Side-chain substitutions in a nanobody against a bacterial DUF2200 protein

The surface this nanobody covers on its target, a bacterial DUF2200 domain-containing protein, is largely helical, with lysines and arginines among aromatic, aliphatic and acidic residues, and a hydrophobic loop alongside. Nothing here has been assayed: all structures and effects on binding are computed predictions.

Target sequence: MAGHRIFGTPVAAVYPHYLAKVERKGHTKAELDTVIEWLTGFDDRALAQHLADETSFEDFFAAAHLNPNAPLITGVICGVRIEELEDPLMRQIRYLDKLVDEVAKGRPMAKVLRTT

Starting nanobody: DVQLVESGGGLVQAGGSLRLSCAASGFTLDIYNMYWGRQAPGKGREWVSGIEPDGDTIAYASSVKGRFTISRDNAKNTLYLQMNNLKPEDTALYYCARDIILTNTPDDFDYWGQGTQVTVSS

Folding the sequences together gives this model.
Amino acid sequence: MAGHRIFGTPVAAVYPHYLAKVERKGHTKAELDTVIEWLTGFDDRALAQHLADETSFEDFFAAAHLNPNAPLITGVICGVRIEELEDPLMRQIRYLDKLVDEVAKGRPMAKVLRTT
Amino acid sequence: DVQLVESGGGLVQAGGSLRLSCAASGFTLDIYNMYWGRQAPGKGREWVSGIEPDGDTIAYASSVKGRFTISRDNAKNTLYLQMNNLKPEDTALYYCARDIILTNTPDDFDYWGQGTQVTVSS
Repeated sequence: MAGHRIFGTPVAAVYPHYLAKVERKGHTKAELDTVIEWLTGFDDRALAQHLADETSFEDFFAAAHLNPNAPLITGVICGVRIEELEDPLMRQIRYLDKLVDEVAKGRPMAKVLRTT
Repeated sequence: DVQLVESGGGLVQAGGSLRLSCAASGFTLDIYNMYWGRQAPGKGREWVSGIEPDGDTIAYASSVKGRFTISRDNAKNTLYLQMNNLKPEDTALYYCARDIILTNTPDDFDYWGQGTQVTVSS
């Protein structure tokens, strides 16, 4: 199935950009890994293995146990309301983008990691 | 190496139009979100417009919505901004940018060009 090119891109190719974004604003790799792991259900070992294996975004989210509170991630990025995206994989990637953006902006982790 | 080169700026009367181009080299546009930003004299950088790789998701700042149109031609590796009904407050250095994630924070773009000056006289 033809899809957005990011679907076949290794997460490891993008991860340094996420890290650079959060570090440029004075935030840490530990904070970045925390939001990724909260979203996906991976632990440190699983995340490191996916990065080492160059797992694509498609396979990465297929292997994930998406946090049941992920749908609480709402709002607008670049004029797009995340909760209105129809493609599940694109929505999951945009959840991650939103969380990375929030870490970079210094939102408290208690608010970034959604609870009911 | 990565370059983004803007062109098409200039001096224009209020109510006029300009079309900006951004030629990319050293990478292909096809997986990147592309943006236009601007910086007016004495002000911070302002996010203007963004477009996703597939061209299906397009967003505008409220100040330009209805007047500006962003587009991309992945085959030509080029980003465009059509600016209509220009106002003196649109005067700024306009730059294009790329980012692997969606963002509305212009200081966070992964890479941006040198910019092209747009000056709108009253």

Each substitution is made in the binder and judged against the reference, the best design so far, which is initially the starting nanobody.

Is the Thr105Asp variant a stronger or weaker binder than the reference?

Prediction: Stronger. In CDR3, threonine hydrogen-bonds to target Lys105, whereas aspartate forms a salt bridge with target Lys25. Binder Asp107 also engages target Arg24 and Lys25, and binder Asp99 trades target Lys21 for His17, though some packing is lost elsewhere. A short acid seems to suit this basic patch, and the variant becomes the reference.

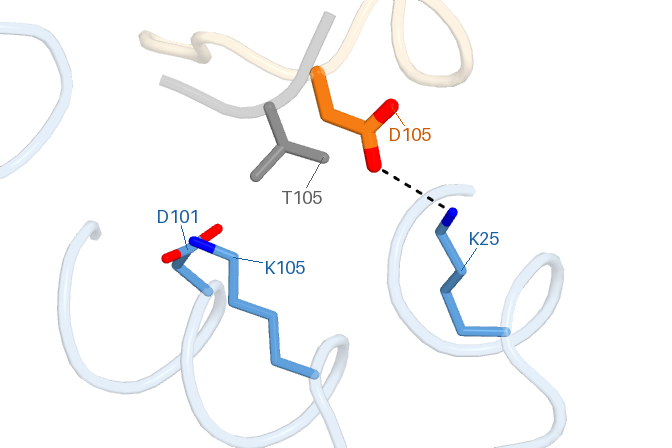
Thr105Asp, with the old side chain gray, the new one orange, and target Lys25, Asp101 and Lys105 blue. These views use one predicted model apiece and draw its polar contacts as dashes; the discussion ignores those that don't recur across predictions.

Does Asn104Ile affect how the nanobody binds the target?

Prediction: It seems to, as binding weakens. This CDR3 asparagine only grazes target Cys78 and Lys105. The isoleucine variant cannot be placed reliably, so contacts do not explain the loss.

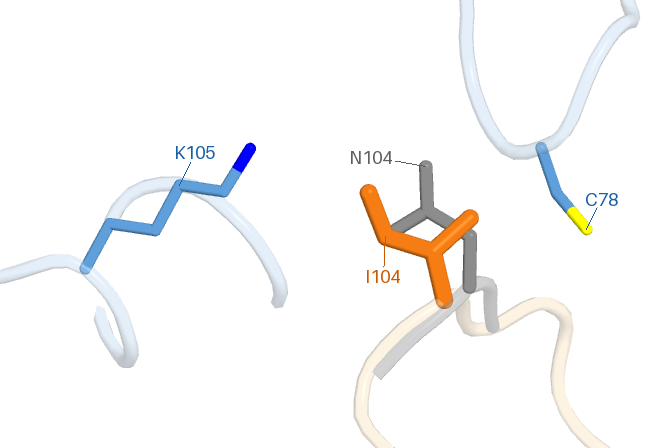
Asn104Ile beside target Cys78 and Lys105.

Can Thr103Leu be regarded as beneficial for engaging the target?

Prediction: No, it is highly detrimental. The CDR3 threonine makes slight contact with target Lys21 and Cys78, and leucine leaves the binding mode uncertain. The loop's shape may depend on a small or polar residue here.

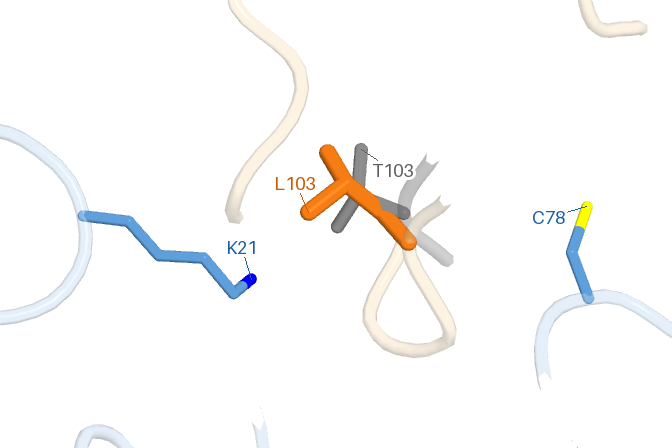
Thr103Leu with target Lys21 and Cys78.

Is it true, as a colleague thinks, that Asp105Tyr binds more poorly than the reference?

Prediction: Yes, much more poorly. The salt bridge to target Lys25 is removed, and no dependable complex emerges. A bulky, neutral ring is probably a poor replacement for a compact acid.

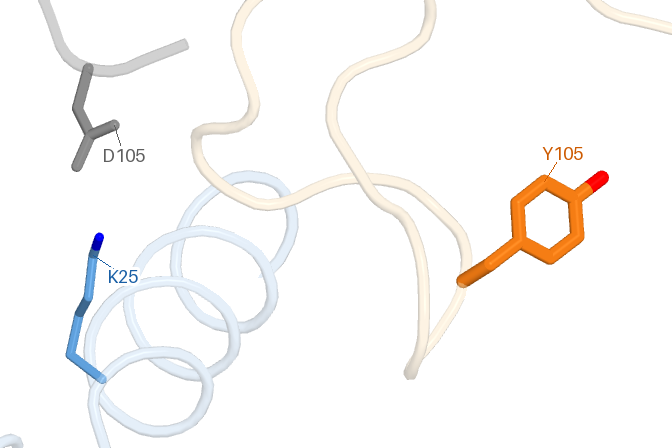
Asp105Tyr laid onto the reference pose, with target Lys25.

Is Asp54His better, worse or the same as the reference for binding?

Prediction: About the same. In CDR2, histidine rests against target His4, which aspartate only brushes, and binder Asp107 adds packing with target Arg24. The extra contact brings no evident benefit, so binder Asp54 stays.

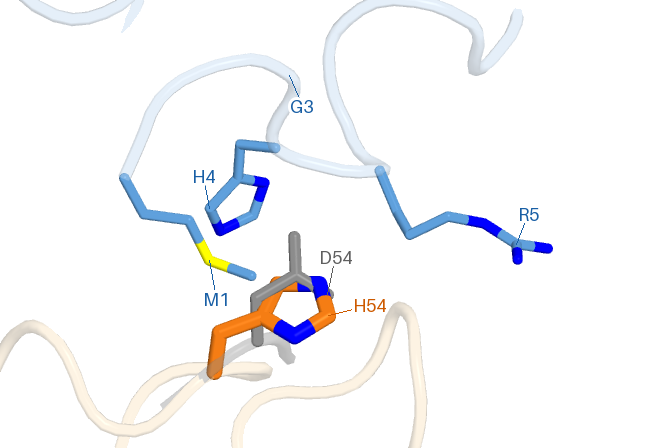
Asp54His near target Met1, Gly3, His4 and Arg5.

Does Asn104Ser compromise recognition of the target?

Prediction: Yes, recognition suffers. Serine hydrogen-bonds to target Asp101 and Lys105, where asparagine makes little contact, and packing on the target's hydrophobic loop grows. However, binder Asp99 releases target His17, and binder Asp107 releases target Arg24 and Lys25. These losses may outweigh the gains.

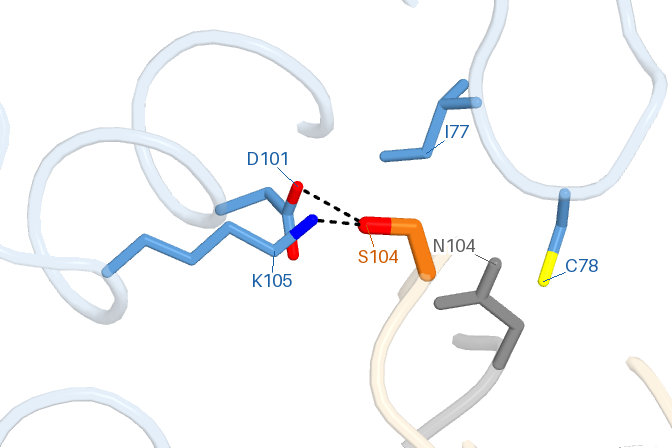
Asn104Ser among target Ile77, Cys78, Asp101 and Lys105.

Does Asp105Glu make a stronger or weaker binder than the reference?

Prediction: Weaker. Glutamate keeps the charge that pairs aspartate with target Lys25, yet the variant has no well-defined placement. Side-chain length apparently matters too.

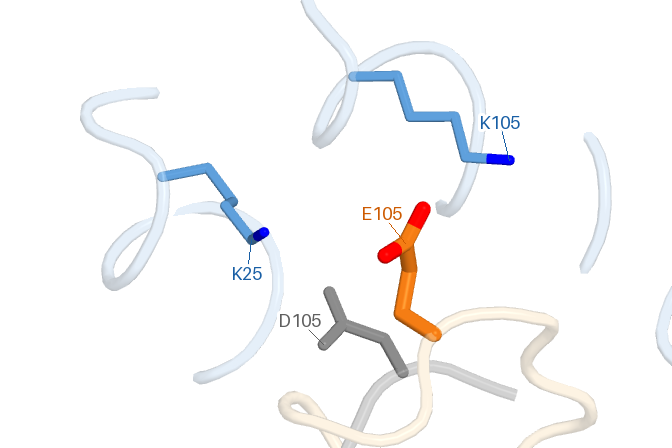
Asp105Glu with target Lys25 and Lys105.

Does Asp110Tyr have any effect on binding?

Prediction: It seems to, with binding weakening sharply. This CDR3 aspartate lies against target His17, while the tyrosine variant yields no trustworthy arrangement. Either added bulk or lost charge could be responsible.

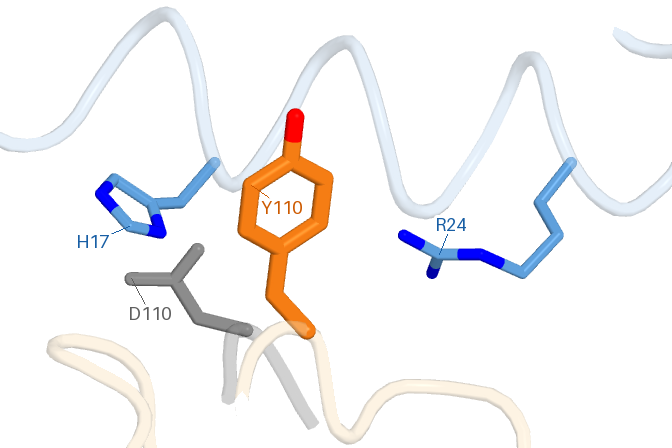
Asp110Tyr beside target His17 and Arg24.

Can Leu102Phe be counted as beneficial for engagement?

Prediction: No, it is essentially inconsequential. Both side chains pack from CDR3 against target Cys78 and Arg94, with phenylalanine exchanging target Ile77 for Val80. The patch seems to accept either large hydrophobic residue, and leucine is retained.

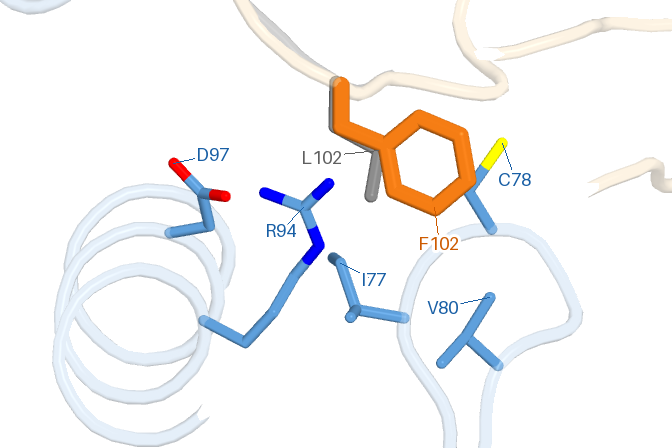
Leu102Phe among target Ile77, Cys78, Val80, Arg94 and Asp97.

A colleague expects Ile100His to bind more poorly than the reference. Does it?

Prediction: Yes, by a wide margin. The CDR3 isoleucine sits against target Val14 and His17, and with histidine the complex is poorly defined. A polar ring probably fits this helical surface less well than an aliphatic chain.

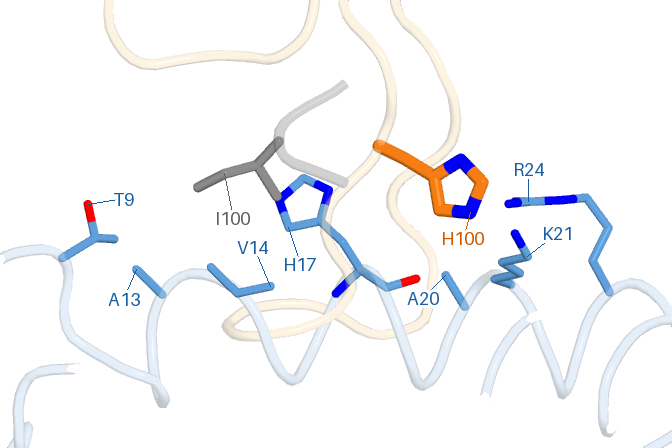
Ile100His laid onto the reference pose, with target residues including Ala13, Val14 and His17.

For binding the target, is Asp108Arg better, worse or the same?

Prediction: Worse. This CDR3 aspartate forms salt bridges with target Lys21 and Arg24. The arginine variant cannot be positioned with confidence, but repulsion between positive charges is a likely cause.

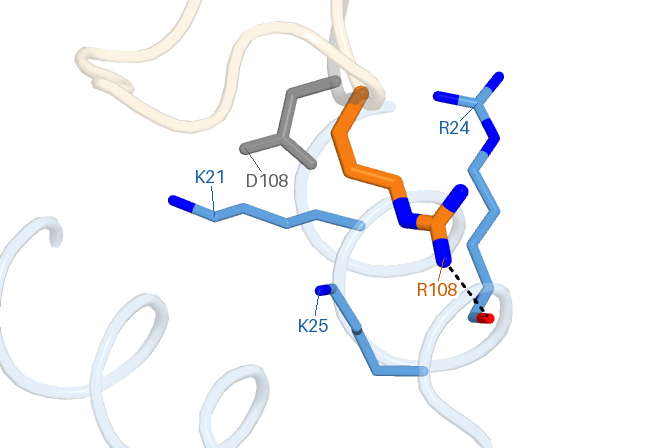
Asp108Arg with target Lys21, Arg24 and Lys25.

Is recognition of the target compromised by Leu29Phe?

Prediction: No, recognition improves. Neither residue at this CDR1 position keeps contact with the target, and binder Leu102 loses its packing with target Ile77, so the contacts offer no explanation. Phenylalanine might support the binder's own loops. It joins Asp105 in the new reference.

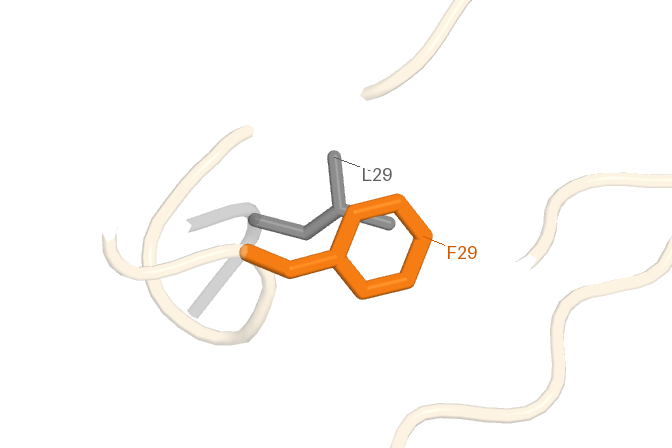
Leu29Phe, with no target residue close enough to be drawn.

Is the Ile101Pro variant stronger or weaker than this reference?

Prediction: Much weaker. Isoleucine nestles against target Tyr18 and Lys21, whereas proline gives no convincing complex. Proline restricts the backbone and lacks an amide hydrogen, so it may distort CDR3 as well as reduce packing.

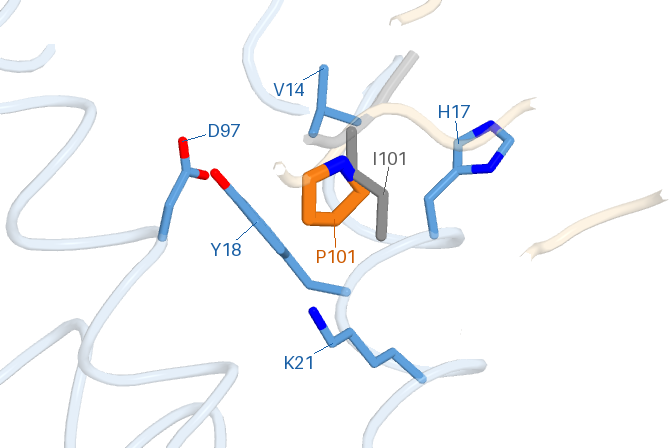
Ile101Pro among target Val14, His17, Tyr18, Lys21 and Asp97.

Does Leu102Thr change how the nanobody binds?

Prediction: Apparently so, as binding weakens. Threonine still touches target Cys78, but replaces leucine's packing against target Arg94 with a hydrogen bond. Since phenylalanine is tolerated, hydrophobic bulk seems more valuable here than that polar contact.

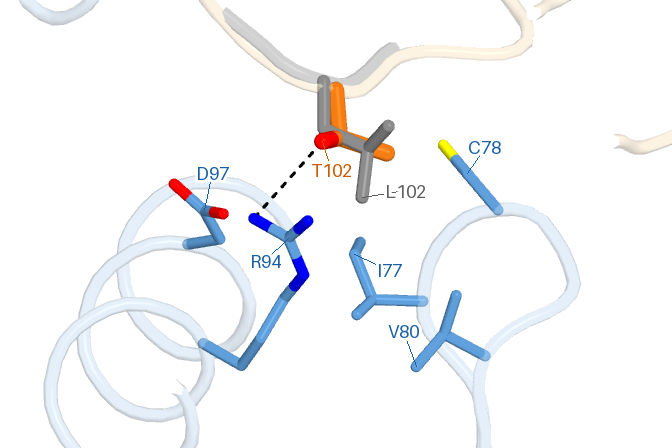
Leu102Thr with target Ile77, Cys78, Val80, Arg94 and Asp97.

Can Glu52Asp be regarded as beneficial for engagement?

Prediction: Yes, highly beneficial. The shorter CDR2 acid keeps the salt bridge to target Arg94 and gives up a hydrogen bond to target His4. Binder Pro53 now packs against target Arg5, whose backbone hydrogen-bonds to binder Asp54. Shortening may let the loop settle closer, and the substitution is carried into the reference.

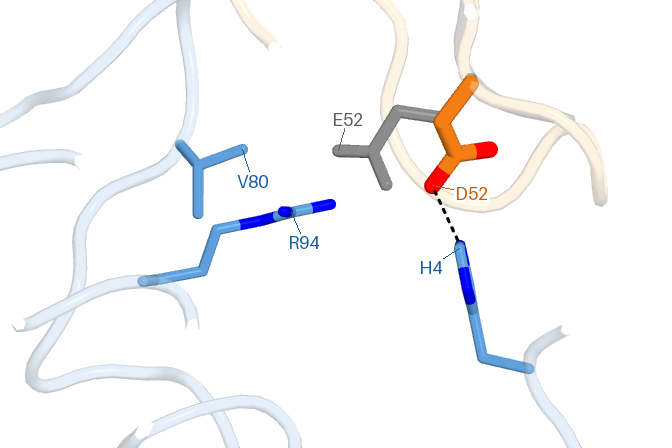
Glu52Asp beside target His4, Val80 and Arg94.

Is a colleague correct to suspect that Thr57Ile binds more poorly than the reference?

Prediction: No, binding is comparable. Either CDR2 residue leans on target Val80. Binder Asp54 gains packing with target Arg5 but loses a hydrogen bond to target His4, and binder Asp52 loses its salt bridge to target Arg94. The changes may offset one another, and threonine stays.

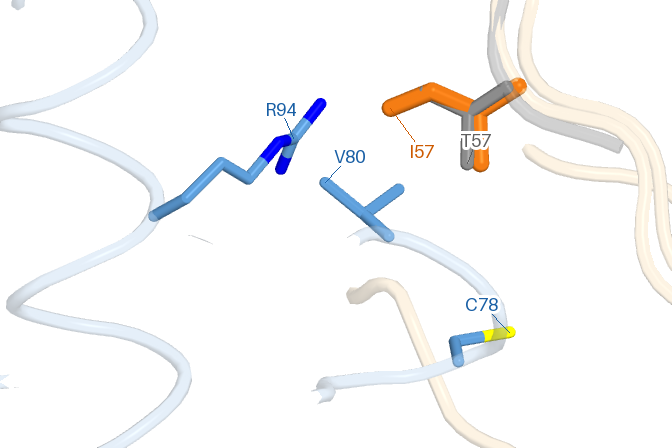
Thr57Ile near target Cys78, Val80 and Arg94.

Is Asp105Asn better, worse or the same as the reference?

Prediction: Far worse. Asparagine is close to aspartate in size but neutral, and the salt bridge with target Lys25 gives way to no lasting contact. Together with the glutamate variant, this suggests that both charge and reach matter.

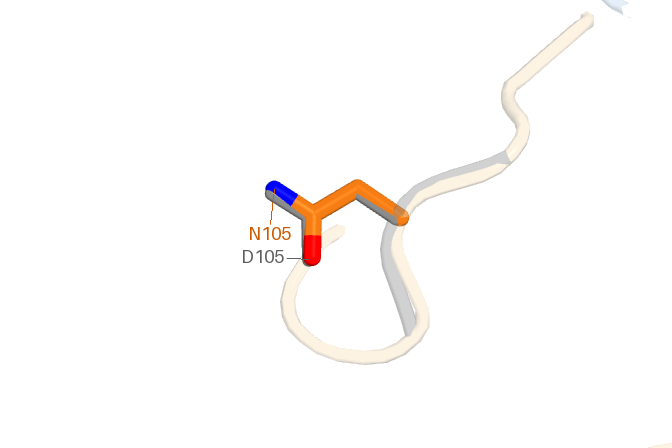
Asp105Asn, with the reference binder laid onto the new pose and no target residue near enough to draw.

Does Ile100Asn compromise recognition?

Prediction: Yes, severely. Without isoleucine against target Val14 and His17, the binder finds no reliable placement. Asparagine and histidine differ in shape but are both polar, which points to a need for nonpolar packing.

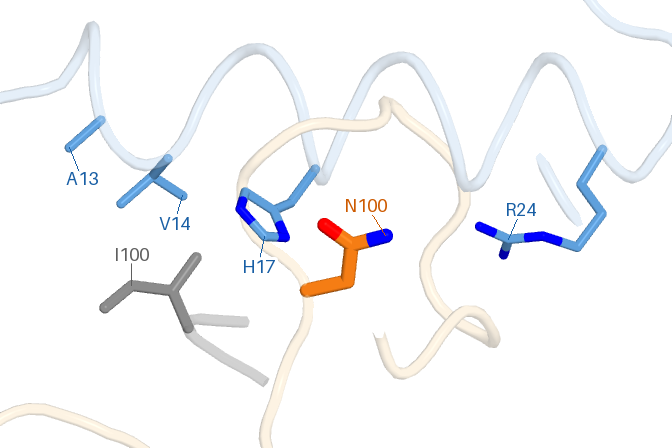
Ile100Asn laid onto the reference pose, with target Ala13, Val14, His17 and Arg24.

Is the Asp107Tyr variant a stronger or weaker binder than the reference?

Prediction: Much weaker. This CDR3 aspartate makes a backbone hydrogen bond to target Arg24 and a salt bridge with target Lys25, which tyrosine hardly reaches. The binder shifts: its Tyr32 replaces its Asp99 and Ile101 at target His17, its Asp99 pairs with target Lys21, and its Pro53 leaves target Arg5. The acid probably helps anchor the whole orientation.

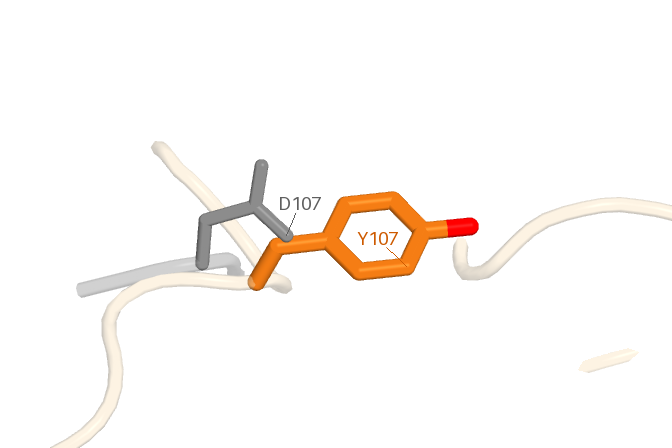
Asp107Tyr, with the reference binder laid onto the new pose and no target residue near enough to draw.

The best design overall is Leu29Phe/Glu52Asp/Thr105Asp, which has a confidently modelled interface and is predicted to bind far better than the start.

Final sequence: DVQLVESGGGLVQAGGSLRLSCAASGFTFDIYNMYWGRQAPGKGREWVSGIDPDGDTIAYASSVKGRFTISRDNAKNTLYLQMNNLKPEDTALYYCARDIILTNDPDDFDYWGQGTQVTVSS

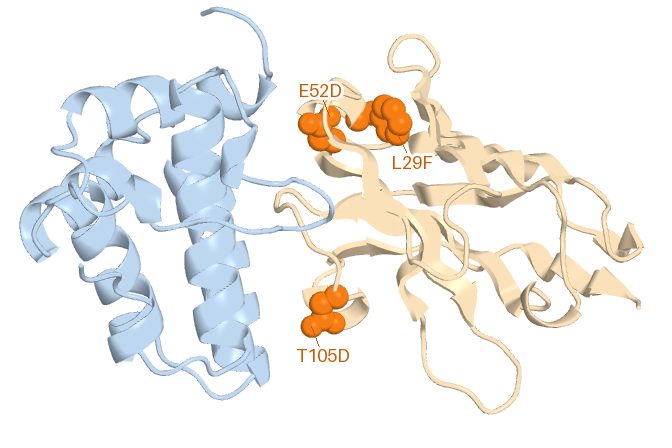
The final complex, with the target pale blue, the binder pale orange and the side chains of Leu29Phe/Glu52Asp/Thr105Asp as orange spheres.

The predictions favor a CDR3 with a hydrophobic stretch followed by an acidic one. Binder Ile100 and Ile101 cover target Val14, His17, Tyr18 and Lys21, while leucine or phenylalanine at binder position 102 meets target Cys78 and Arg94. Binder Asp105, Asp107 and Asp108 pair with the target's Lys21, Arg24 and Lys25 cluster, and binder Asp99 and Asp110 contact target His17.

Elsewhere in the binder, they favor aspartate over glutamate at 52, facing target Arg94, with its neighbours Pro53 and Asp54 against the target's His4 and Arg5. Phenylalanine is preferred at binder position 29 despite making no steady contact, and positions 54 and 57 tolerate histidine and isoleucine respectively.

The binder changes they disfavor are polar residues at 100 or 102, proline at 101, a longer acid at 105, and neutral or positive replacements for the aspartates at 105, 107, 108 and 110. Thr103 and Asn104 also fare better than the alternatives tried, although they hardly touch the target. An added hydrogen bond alone is no assurance of better predicted binding.